# Side-chain replacements in an antibody Fv modelled against dipteran thioredoxin

The target is thioredoxin from Diptera: MVYQVKDKADLDGQLTKAAGKLVVLDFFATWCGPCKMISPKLVELSAQYPDSVVILKIDVDDCEDIAMEYNISSMPTFVFLKNGDKIQEFAGANATRLEDVIKANI

Starting Fv, with VH and VL each numbered sequentially: VH: QVQLVQSGSELKKPGASVKVSCKASGYTFTYFPIHWVRQAPGQGLEWMGWIDARTGKPTYADDFKGRFVFSLDTSVSTAYLQISSLKAEDTAVYYCARVKFLRRDFAYWGQGTLVTVSS VL: DIVMTQSPLSLPVTPGEPASISCKSSQSLLDSGSGKNQLAWYLQKPGQSPQLLIYWASNRASGVPDRFSGSGSGTDFTLKISRVEAEDVGVYYCKQDLSLYAFGQGTKLEIK

The predicted pose of the binder on its target:
């Protein structure tokens, strides 16, 4: 299951709950076609690694402050966190790369 | 919630000056420029320019180079429009506006400030 | 400088009927870098600030009813209202966002 973040306080709470797991931040917009195309893959990966991976969706139109904090300039952008540290990020709806990065860090 | 709240209406005589304020809340003020838009009575919308909230550098549309000055006070998240040597044709509603993240449309508007210049 | 020309400037409409507003630009509004047409539509209801209806020529802003739709590309753009309601009264502006900013003259929509 992929969780959509409500605001900055909600993100902070979700990150605390995800201690010890790989967190994937999916920055998206409802007007973003590639974001819609990759969305089923995120659901699949979340279900495949439920104890190892937390996938958090962040709508840049609803959460402008979070998107600015992470310097987001295009969608989708995936930011990978572990124990509060950013370990990797990339932009673009590359499902193979998304899966590869997840597998390498769990 | 992003909000832009402007100062109240002004009644001025020709030759005076006026300073309109636009107080921003609900976001980090220095991350987005503030735009100014004029609307004379019964007329359309006219883009006046913008001020970079990080650097304080203004950009003016050609028709507004001169008596119109944009400024800021970042300590109170407020942008200002000052008009010197007021003329009757400066009578208008003045709006501040902000763009949406990653877009160029004006998604957020102040309520407008009516400036009336009358003898 | 990009000049925006709207037509008609006045649009009396019977409630429940469709309405269509044209906006033409003196230069293409297609932003080659983003692939977006940098054209927005605003409604200013009587006594109110302008409000965004459409961005990037065809994208409806949050909270805007689906009876509003935008179309067009390059230099020719259209705003359509499928069934006009009393609350739709006001002045409609197109605005180019490509090279600085410029508004069209406005189209006043009125109930006849």
């Amino acid at each position: 299951m992929v969780y959509q973040v409500k605001d900055k306080a909600d993100l902070d709470g979700q990150l605390t709950k995800a201690a010890g797991k790989l967190v994937v931040l999916d920055f998206f917009a409802t007007w973003c076609g590639p974001c819609k195309m990759i969305s089923p893959k995120l659901v699949e990966l979340s279900a495949q690694y439920p104890d190892s991976v937390v996938i958090l969706k962040i709508d840049v139109d609803d959460c402008e402050d979070i998107a600015m904090e992470y310097n987001i300039s295009s969608m989708p952008t995936f930011v990978f966190l572990k124990n509060g540290d950013k370990i990797q990020e990339f932009a673009g709806a590359n499902a193979t790369r998304l899966e590869d990065v997840i597998k390498a860090n769990i | 919630q992003v909000q832009l709240v402007q100062s109240g209406s002004e009644l001025k005589k020709p030759g005076a000056s006026v300073k309109v304020s636009c107080k921003a809340s609900g976001y980090t003020f220095t991350y987005f420029p503030i735009h100014w838009v004029r609307q004379a009575p019964g007329q359309g919308l006219e883009w006046m320019g913008w001020i970079d909230a990080r650097t304080g550098k203004p950009t003016y549309a050609d028709d507004f180079k001169g008596r119109f000055v944009f400024s800021l006070d970042t300590s109170v998240s407020t942008a200002y429009l000052q008009i010197s040597s007021l003329k009757a044709e400066d009578t208008a509603v003045y709006y501040c506006a902000r763009v949406k993240f990653l877009r160029r449309d004006f998604a957020y508007w102040g309520q407008g400030t009516l400036v009336t210049v009358s003898s | 400088d990009i000049v925006m020309t709207q037509s008609p400037l006045s649009l009396p409409v019977t409630p429940g009927e469709p309405a269509s507003i044209s906006c033409k630009s003196s230069q293409s509004l297609l932003d080659s870098g983003s692939g977006k047409n940098q054209l927005a539509w605003y409604l200013q209801k009587p006594g109110q600030s302008p409000q965004l209806l459409i961005y990037w020529a065809s994208n409806r802003a949050s909270g805007v009813p689906d009876r509003f739709s935008g179309s067009g590309s390059g230099t020719d753009f259209t705003l359509k209202i499928s069934r006009v309601e009393a609350e739709d009264v006001g002045v409609y502006y197109c605005k180019q966002d490509l090279s600085l900013y410029a508004f069209g003259q406005g189209t006043k929509l009125e109930i006849k």

All structures and binding effects described here are computational predictions, not experimental measurements.

## VH contacts along the target helix

Step 1 applies VH Y31L + Y108F to the starting design, the initial template. VH Tyr31 packs against target Met68, and VH Tyr108 grazes target Glu64. Predicted affinity falls relative to the template, which is retained. The variant has no reliable pose, so the loss cannot be traced to either replacement.

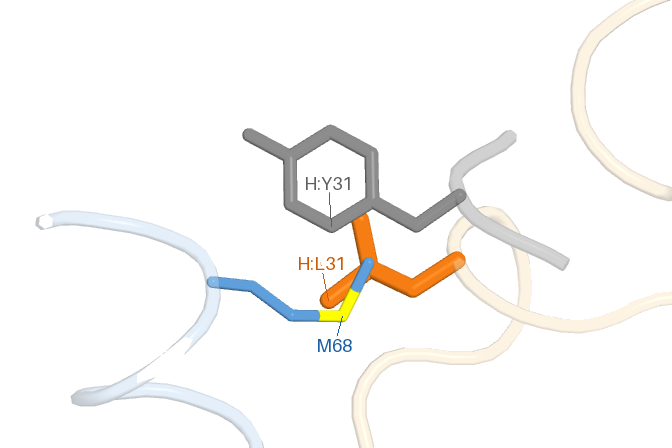
VH Y31L beside target Met68, with the old side chain gray, the new one orange and target residues blue. Dashes in these pictures mark polar contacts in a single prediction; the description keeps to bonds found in a majority of the models.

Step 2 combines VH F101V + VL K36R. VH Phe101, in CDR-H3, contacts target Val60, Glu64, Ala67 and Met68, and its backbone hydrogen-bonds to Glu64; VL Lys36 only brushes target Trp31. The computed effect on binding is favorable, and this variant becomes the template. VH Val101 keeps every partner except Ala67, while VL Arg36 remains peripheral. VH Tyr31 now reaches target Asp65, and target Glu64 gains a hydrogen bond from VH Tyr108 but loses its salt bridge with VH Lys100. A compact hydrophobic residue may sit more easily against the helix, although neither replacement is isolated.

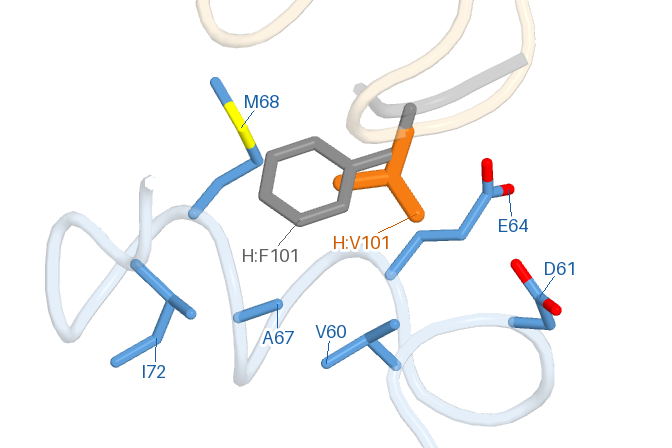
VH F101V with target Val60, Asp61, Glu64, Ala67, Met68 and Ile72.

Step 3 introduces VH Y31L + VL Y55R + VL W56L + VL N59V. VH Tyr31 rests on target Asp65 and Met68. VL Trp56 packs against target Trp31, which VL Tyr55 and Asn59 touch lightly. The variant is predicted to bind much worse and is set aside. No dependable pose emerges; removing three aromatic rings at once may cost too much packing.

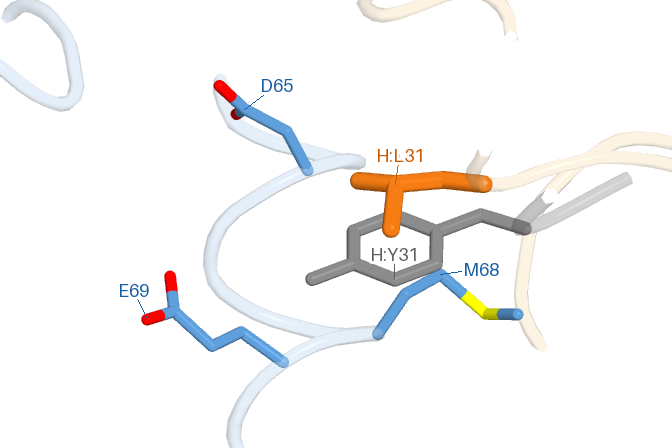
VH Y31L with target Asp65, Met68 and Glu69.

Step 4 makes the single replacement VH V101K, where valine contacts target Val60, Glu64 and Met68. The modelled interface is far poorer than that of the template, which stands. The complex cannot be placed with confidence. Despite the nearby acids, this partly hydrophobic site probably suits phenylalanine or valine better than a long, charged side chain.

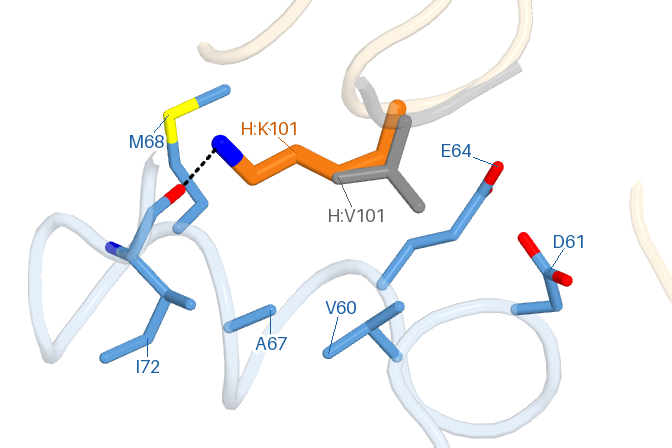
VH V101K with target Val60, Asp61, Glu64, Ala67, Met68 and Ile72.

Step 5 tests VH T28A + F32M in CDR-H1. VH Thr28 hydrogen-bonds to target Asp65 through both backbone and side chain, and VH Phe32 lies against target Glu64 and Met68. Expected affinity drops sharply, and neither change is kept. The pose is uncertain. Alanine lacks the hydrogen-bonding hydroxyl and methionine is more flexible than a ring, so either could contribute.

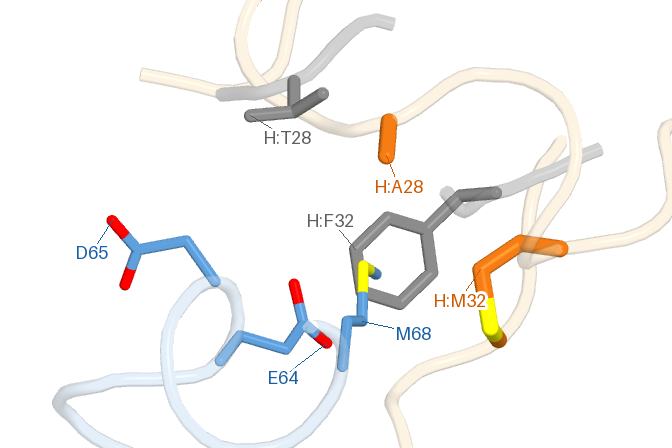
VH T28A + F32M with target Glu64, Asp65 and Met68.

## VL loops at target Trp31

Step 6 is VL R36V, at a CDR-L1 arginine that makes only glancing contact with target Trp31. The predicted effect is strongly unfavorable, so arginine stays. No convincing pose is obtained, and the slight original contact does not explain so large a loss. Since both lysine and arginine support a complex, length or positive charge may matter here.

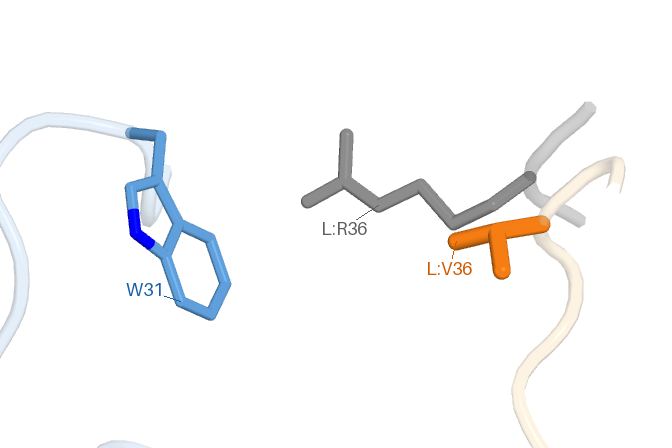
VL R36V beside target Trp31.

Step 7 is VL W56M, at a CDR-L2 tryptophan that packs against target Trp31. The variant is predicted to bind much better and becomes the template. VL Met56 preserves that packing. VH Arg103 now also meets target Trp31, VH Leu102 reaches target Ser74, and VH Lys100 regains its salt bridge with target Glu64. The VH Tyr31 contact with target Asp65 and the VH Tyr108 hydrogen bond disappear. A slimmer, flexible side chain plausibly covers the target's ring while letting CDR-H3 settle closer.

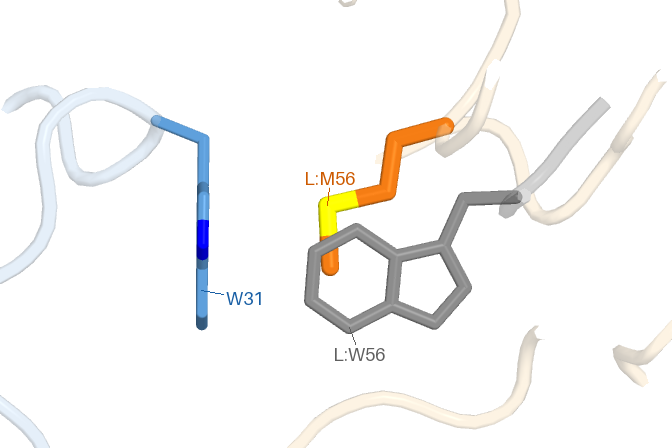
VL W56M beside target Trp31.

## VH position 32 and surrounding loops

Step 8 is VH F32Y, adding a hydroxyl to the ring that contacts target Glu64 and Met68. The computed interface is markedly worse, leaving the template unchanged. VH Tyr32 packs only on Met68, the VH Lys100 salt bridge breaks, and VH Leu102 leaves target Ser74. The hydroxyl may be hard to accommodate here, disturbing neighboring CDR-H3.

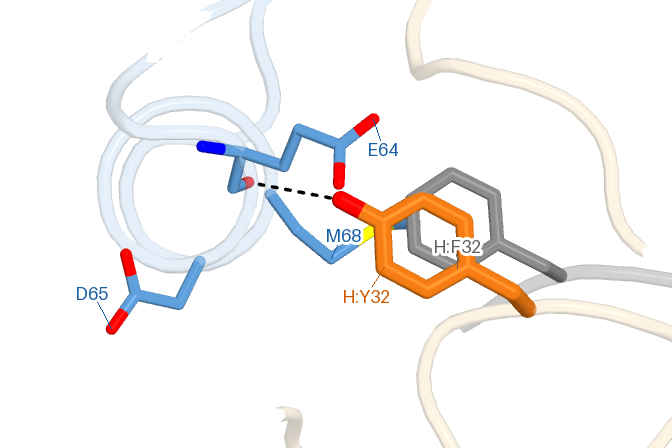
VH F32Y with target Glu64, Asp65 and Met68.

Step 9 pairs VH F32W + VL Y55W. VH Phe32 lies on target Glu64 and Met68, and the framework residue VL Tyr55 on target Trp31. Predicted affinity falls steeply, and the pair is discarded. No pose is well supported. Crowding by one or both larger rings is a possible cause.

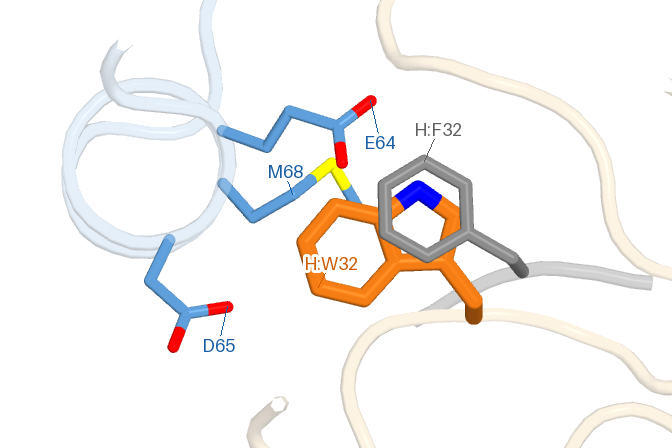
VH F32W with target Glu64, Asp65 and Met68.

Step 10 changes the same two residues, with the same initial contacts, through VH F32P + VL Y55R. The modelled effect on binding is highly unfavorable, and the template remains. VL Arg55 still packs against target Trp31, but VH Pro32 scarcely reaches the helix. Although VH Tyr27 picks up target Met68, VH Lys100 loses its packing on target Asp61 and its salt bridge, and VH Val101 leaves target Val60. Proline may distort CDR-H1, though the arginine could share responsibility.

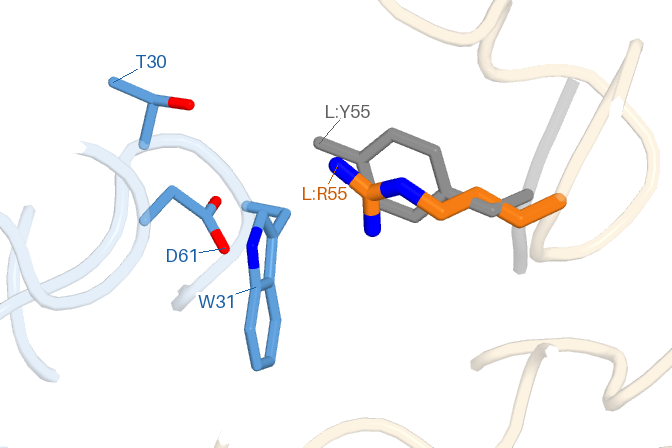
VL Y55R with target Thr30, Trp31 and Asp61.

Step 11 is VH R54K, at a CDR-H2 position without persistent target contact. The variant is predicted to bind about as well, and the template is kept. VH Lys54 likewise stays clear of the target, and only the contact between VH Leu102 and target Ser74 lapses. Conserving charge outside the interface probably changes little.

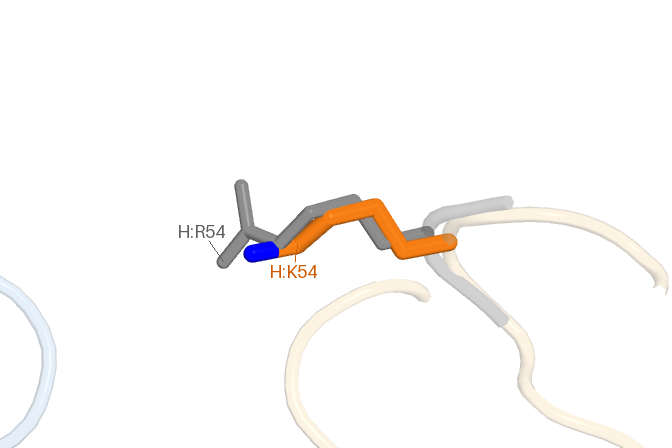
VH R54K, with no target residue near enough to be drawn.

Step 12 combines VH F32V + VH R54K + VH V99T + VL Q38E. VH Phe32 packs against target Glu64 and Met68, VH Val99 skims Glu64, and the other two residues have no stable target partner. The modelled interface improves, and all four replacements enter the template. VH Val32 and VL Glu38 make no lasting target contact, while VH Lys54 and Thr99 lightly touch target Met68 and Glu64, respectively. VH Leu102 gains target Trp31 and Val60, and VH Tyr31 regains target Asp65. VH Lys100 releases target Glu64, and VH Val101 releases target Val60. Better seating of VH Leu102 may outweigh these losses, but no single replacement can be credited.

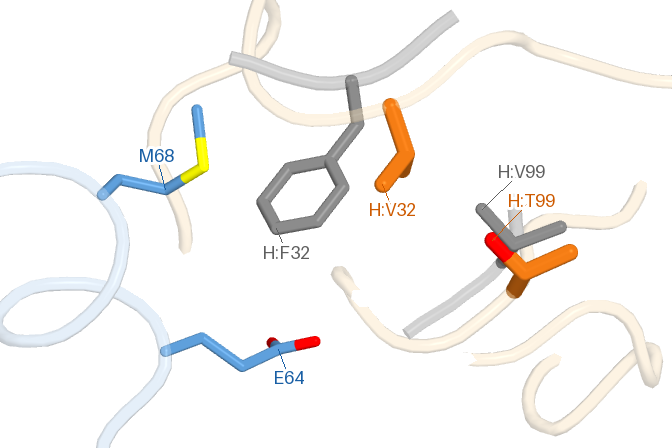
VH F32V + V99T with target Glu64 and Met68.

## CDR-H3 and its flanking contacts

Step 13 is VH L102G, removing a side chain that contacts target Trp31, Val60, Ile72, Ser73 and Met75. Predicted affinity declines greatly, so leucine is retained. VH Gly102 hardly touches Trp31 and Met75, and the pose shifts. VH Tyr27 meets target Met68 as VH Val101 leaves it, and VH Tyr31 trades target Asp65 for a hydrogen bond to the target Ile72 backbone. Leucine appears to anchor the loop in a hydrophobic patch that glycine cannot fill.

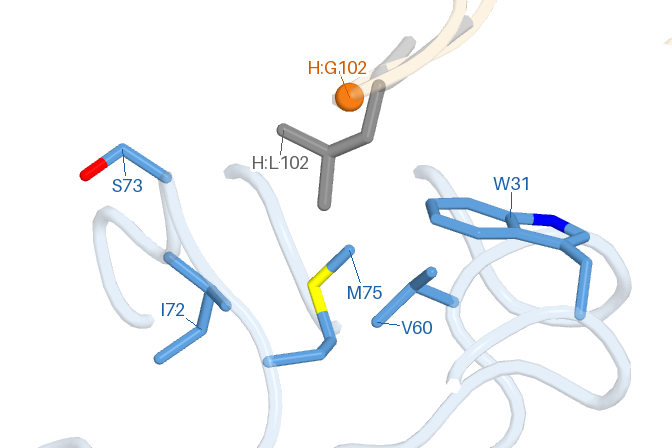
VH L102G with target Trp31, Val60, Ile72, Ser73 and Met75.

Step 14 tests VH V101L + L102Q. VH Val101 packs on target Glu64 and Met68 and hydrogen-bonds to Glu64 through its backbone; VH Leu102 occupies the patch just described. The computed effect is unfavorable, and the pair is not adopted. VH Leu101 reproduces the valine's contacts. VH Gln102 keeps target Trp31, Val60 and Met75 and hydrogen-bonds to the target Ile72 backbone, but no longer packs on Ile72 or Ser73. That bond may not repay burying a polar amide, although the extra bulk at VH position 101 could also count.

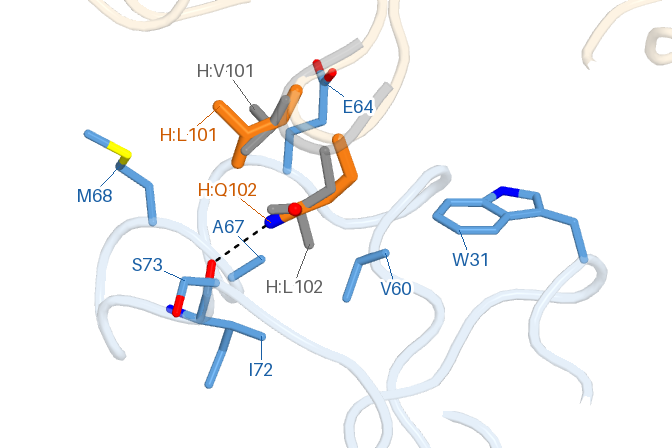
VH V101L + L102Q with target Trp31, Val60, Glu64, Ala67, Met68, Ile72 and Ser73.

Step 15 applies VH Y31A + L102V. VH Tyr31 spans target Glu64, Asp65 and Met68, while VH Leu102 fills the patch between target Trp31 and Ile72. The variant is expected to bind worse, and the template stands. VH Ala31 retains only Met68, and VH Val102 loses target Val60 and Ile72. New packing of VH Tyr27 on target Met68 and VH Lys100 on target Glu64 apparently cannot compensate for the two shortened side chains.

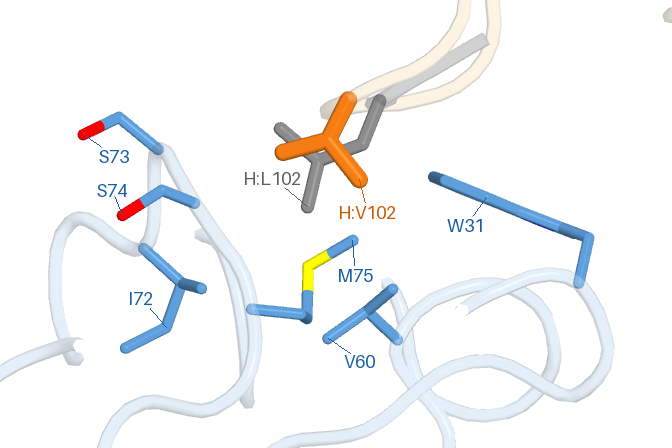
VH L102V with target Trp31, Val60, Ile72, Ser73, Ser74 and Met75.

Step 16 is VH Y31F, removing the hydroxyl from the ring that covers target Glu64, Asp65 and Met68. The modelled interface is about equal to that of the template, which keeps tyrosine. VH Phe31 contacts the same residues, suggesting that the ring does the work.

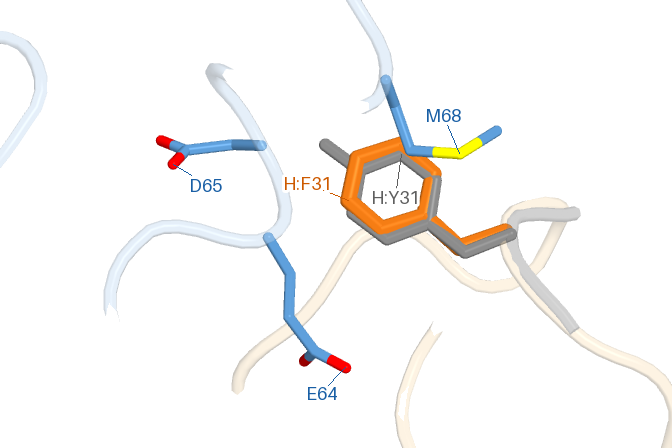
VH Y31F with target Glu64, Asp65 and Met68.

Step 17 combines VH R98S + VL N59G. VH Arg98 forms a salt bridge with target Glu64, and VL Asn59 grazes target Trp31. Predicted affinity is much lower, and neither replacement is carried forward. Neither new residue holds a target contact, and VH Leu102 loses target Trp31. The missing salt bridge is the likelier cause, but it is not tested separately.

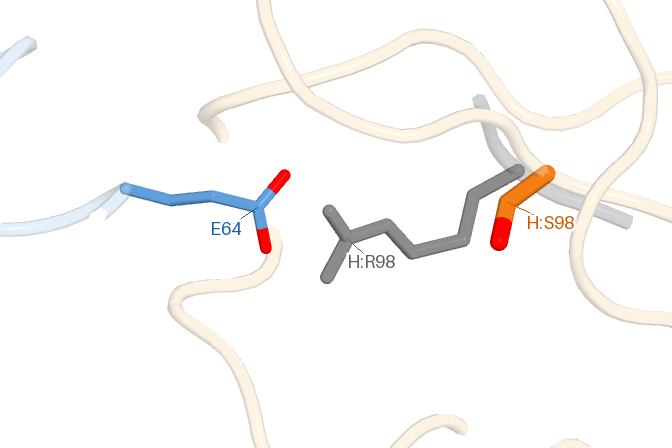
VH R98S beside target Glu64.

Step 18 is VH R103E, at an arginine that packs against target Trp31 and forms a salt bridge with target Asp61. The predicted effect on binding is severely unfavorable, so arginine remains. No trustworthy pose results. Reversing the charge probably turns attraction to Asp61 into repulsion.

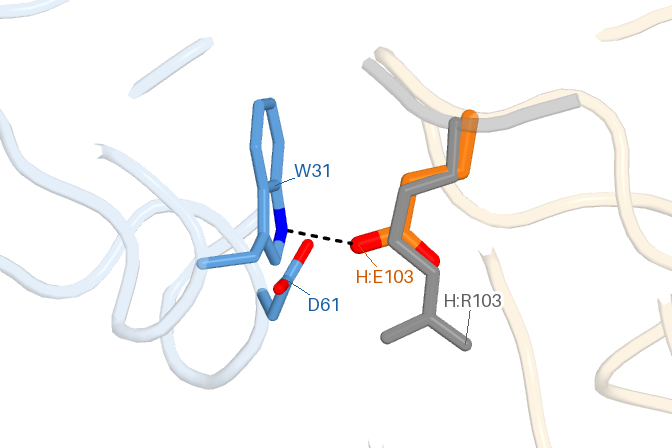
VH R103E with target Trp31 and Asp61.

## The assembled interface

The best design is the template from step 12, carrying VH F32V + R54K + V99T + F101V and VL K36R + Q38E + W56M. Its interface is modelled with confidence, and it is predicted to bind far better than the starting Fv.

Its sequence is: VH: QVQLVQSGSELKKPGASVKVSCKASGYTFTYVPIHWVRQAPGQGLEWMGWIDAKTGKPTYADDFKGRFVFSLDTSVSTAYLQISSLKAEDTAVYYCARTKVLRRDFAYWGQGTLVTVSS VL: DIVMTQSPLSLPVTPGEPASISCKSSQSLLDSGSGRNELAWYLQKPGQSPQLLIYMASNRASGVPDRFSGSGSGTDFTLKISRVEAEDVGVYYCKQDLSLYAFGQGTKLEIK

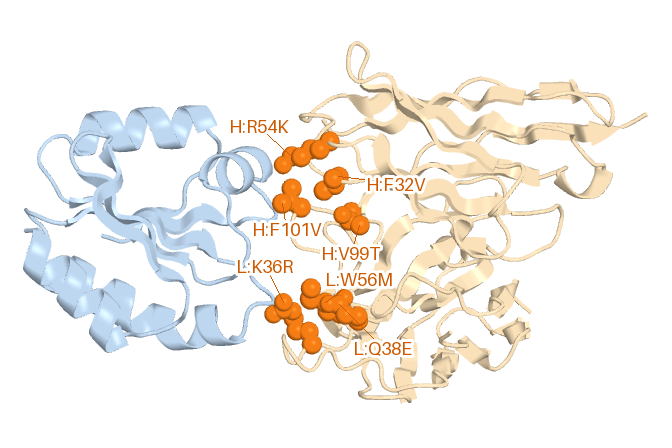
The whole final complex, with the target pale blue, the binder pale orange and side chains that differ from the start as orange spheres.

The predictions favor a CDR-H3 that pairs hydrophobic packing with positive charge. Leucine at VH 102 fills the patch formed by target Trp31, Val60, Ile72, Ser73 and Met75. A nonpolar residue at VH 101, here valine, lies against target Glu64 and Met68. Around them, VH Arg98 pairs with target Glu64, VH Arg103 pairs with target Asp61, and VH Lys100 hydrogen-bonds to the Asp61 backbone.

At the edges, the models favor tyrosine or phenylalanine at VH 31 over the target helix. Against target Trp31 they prefer methionine to tryptophan at VL 56, alongside VL Tyr55 and a long, basic residue at VL 36.

The clearest changes to avoid, each predicted to be very costly alone, are lysine at VH 101, glycine at VH 102, glutamate at VH 103, tyrosine at VH 32 and valine at VL 36.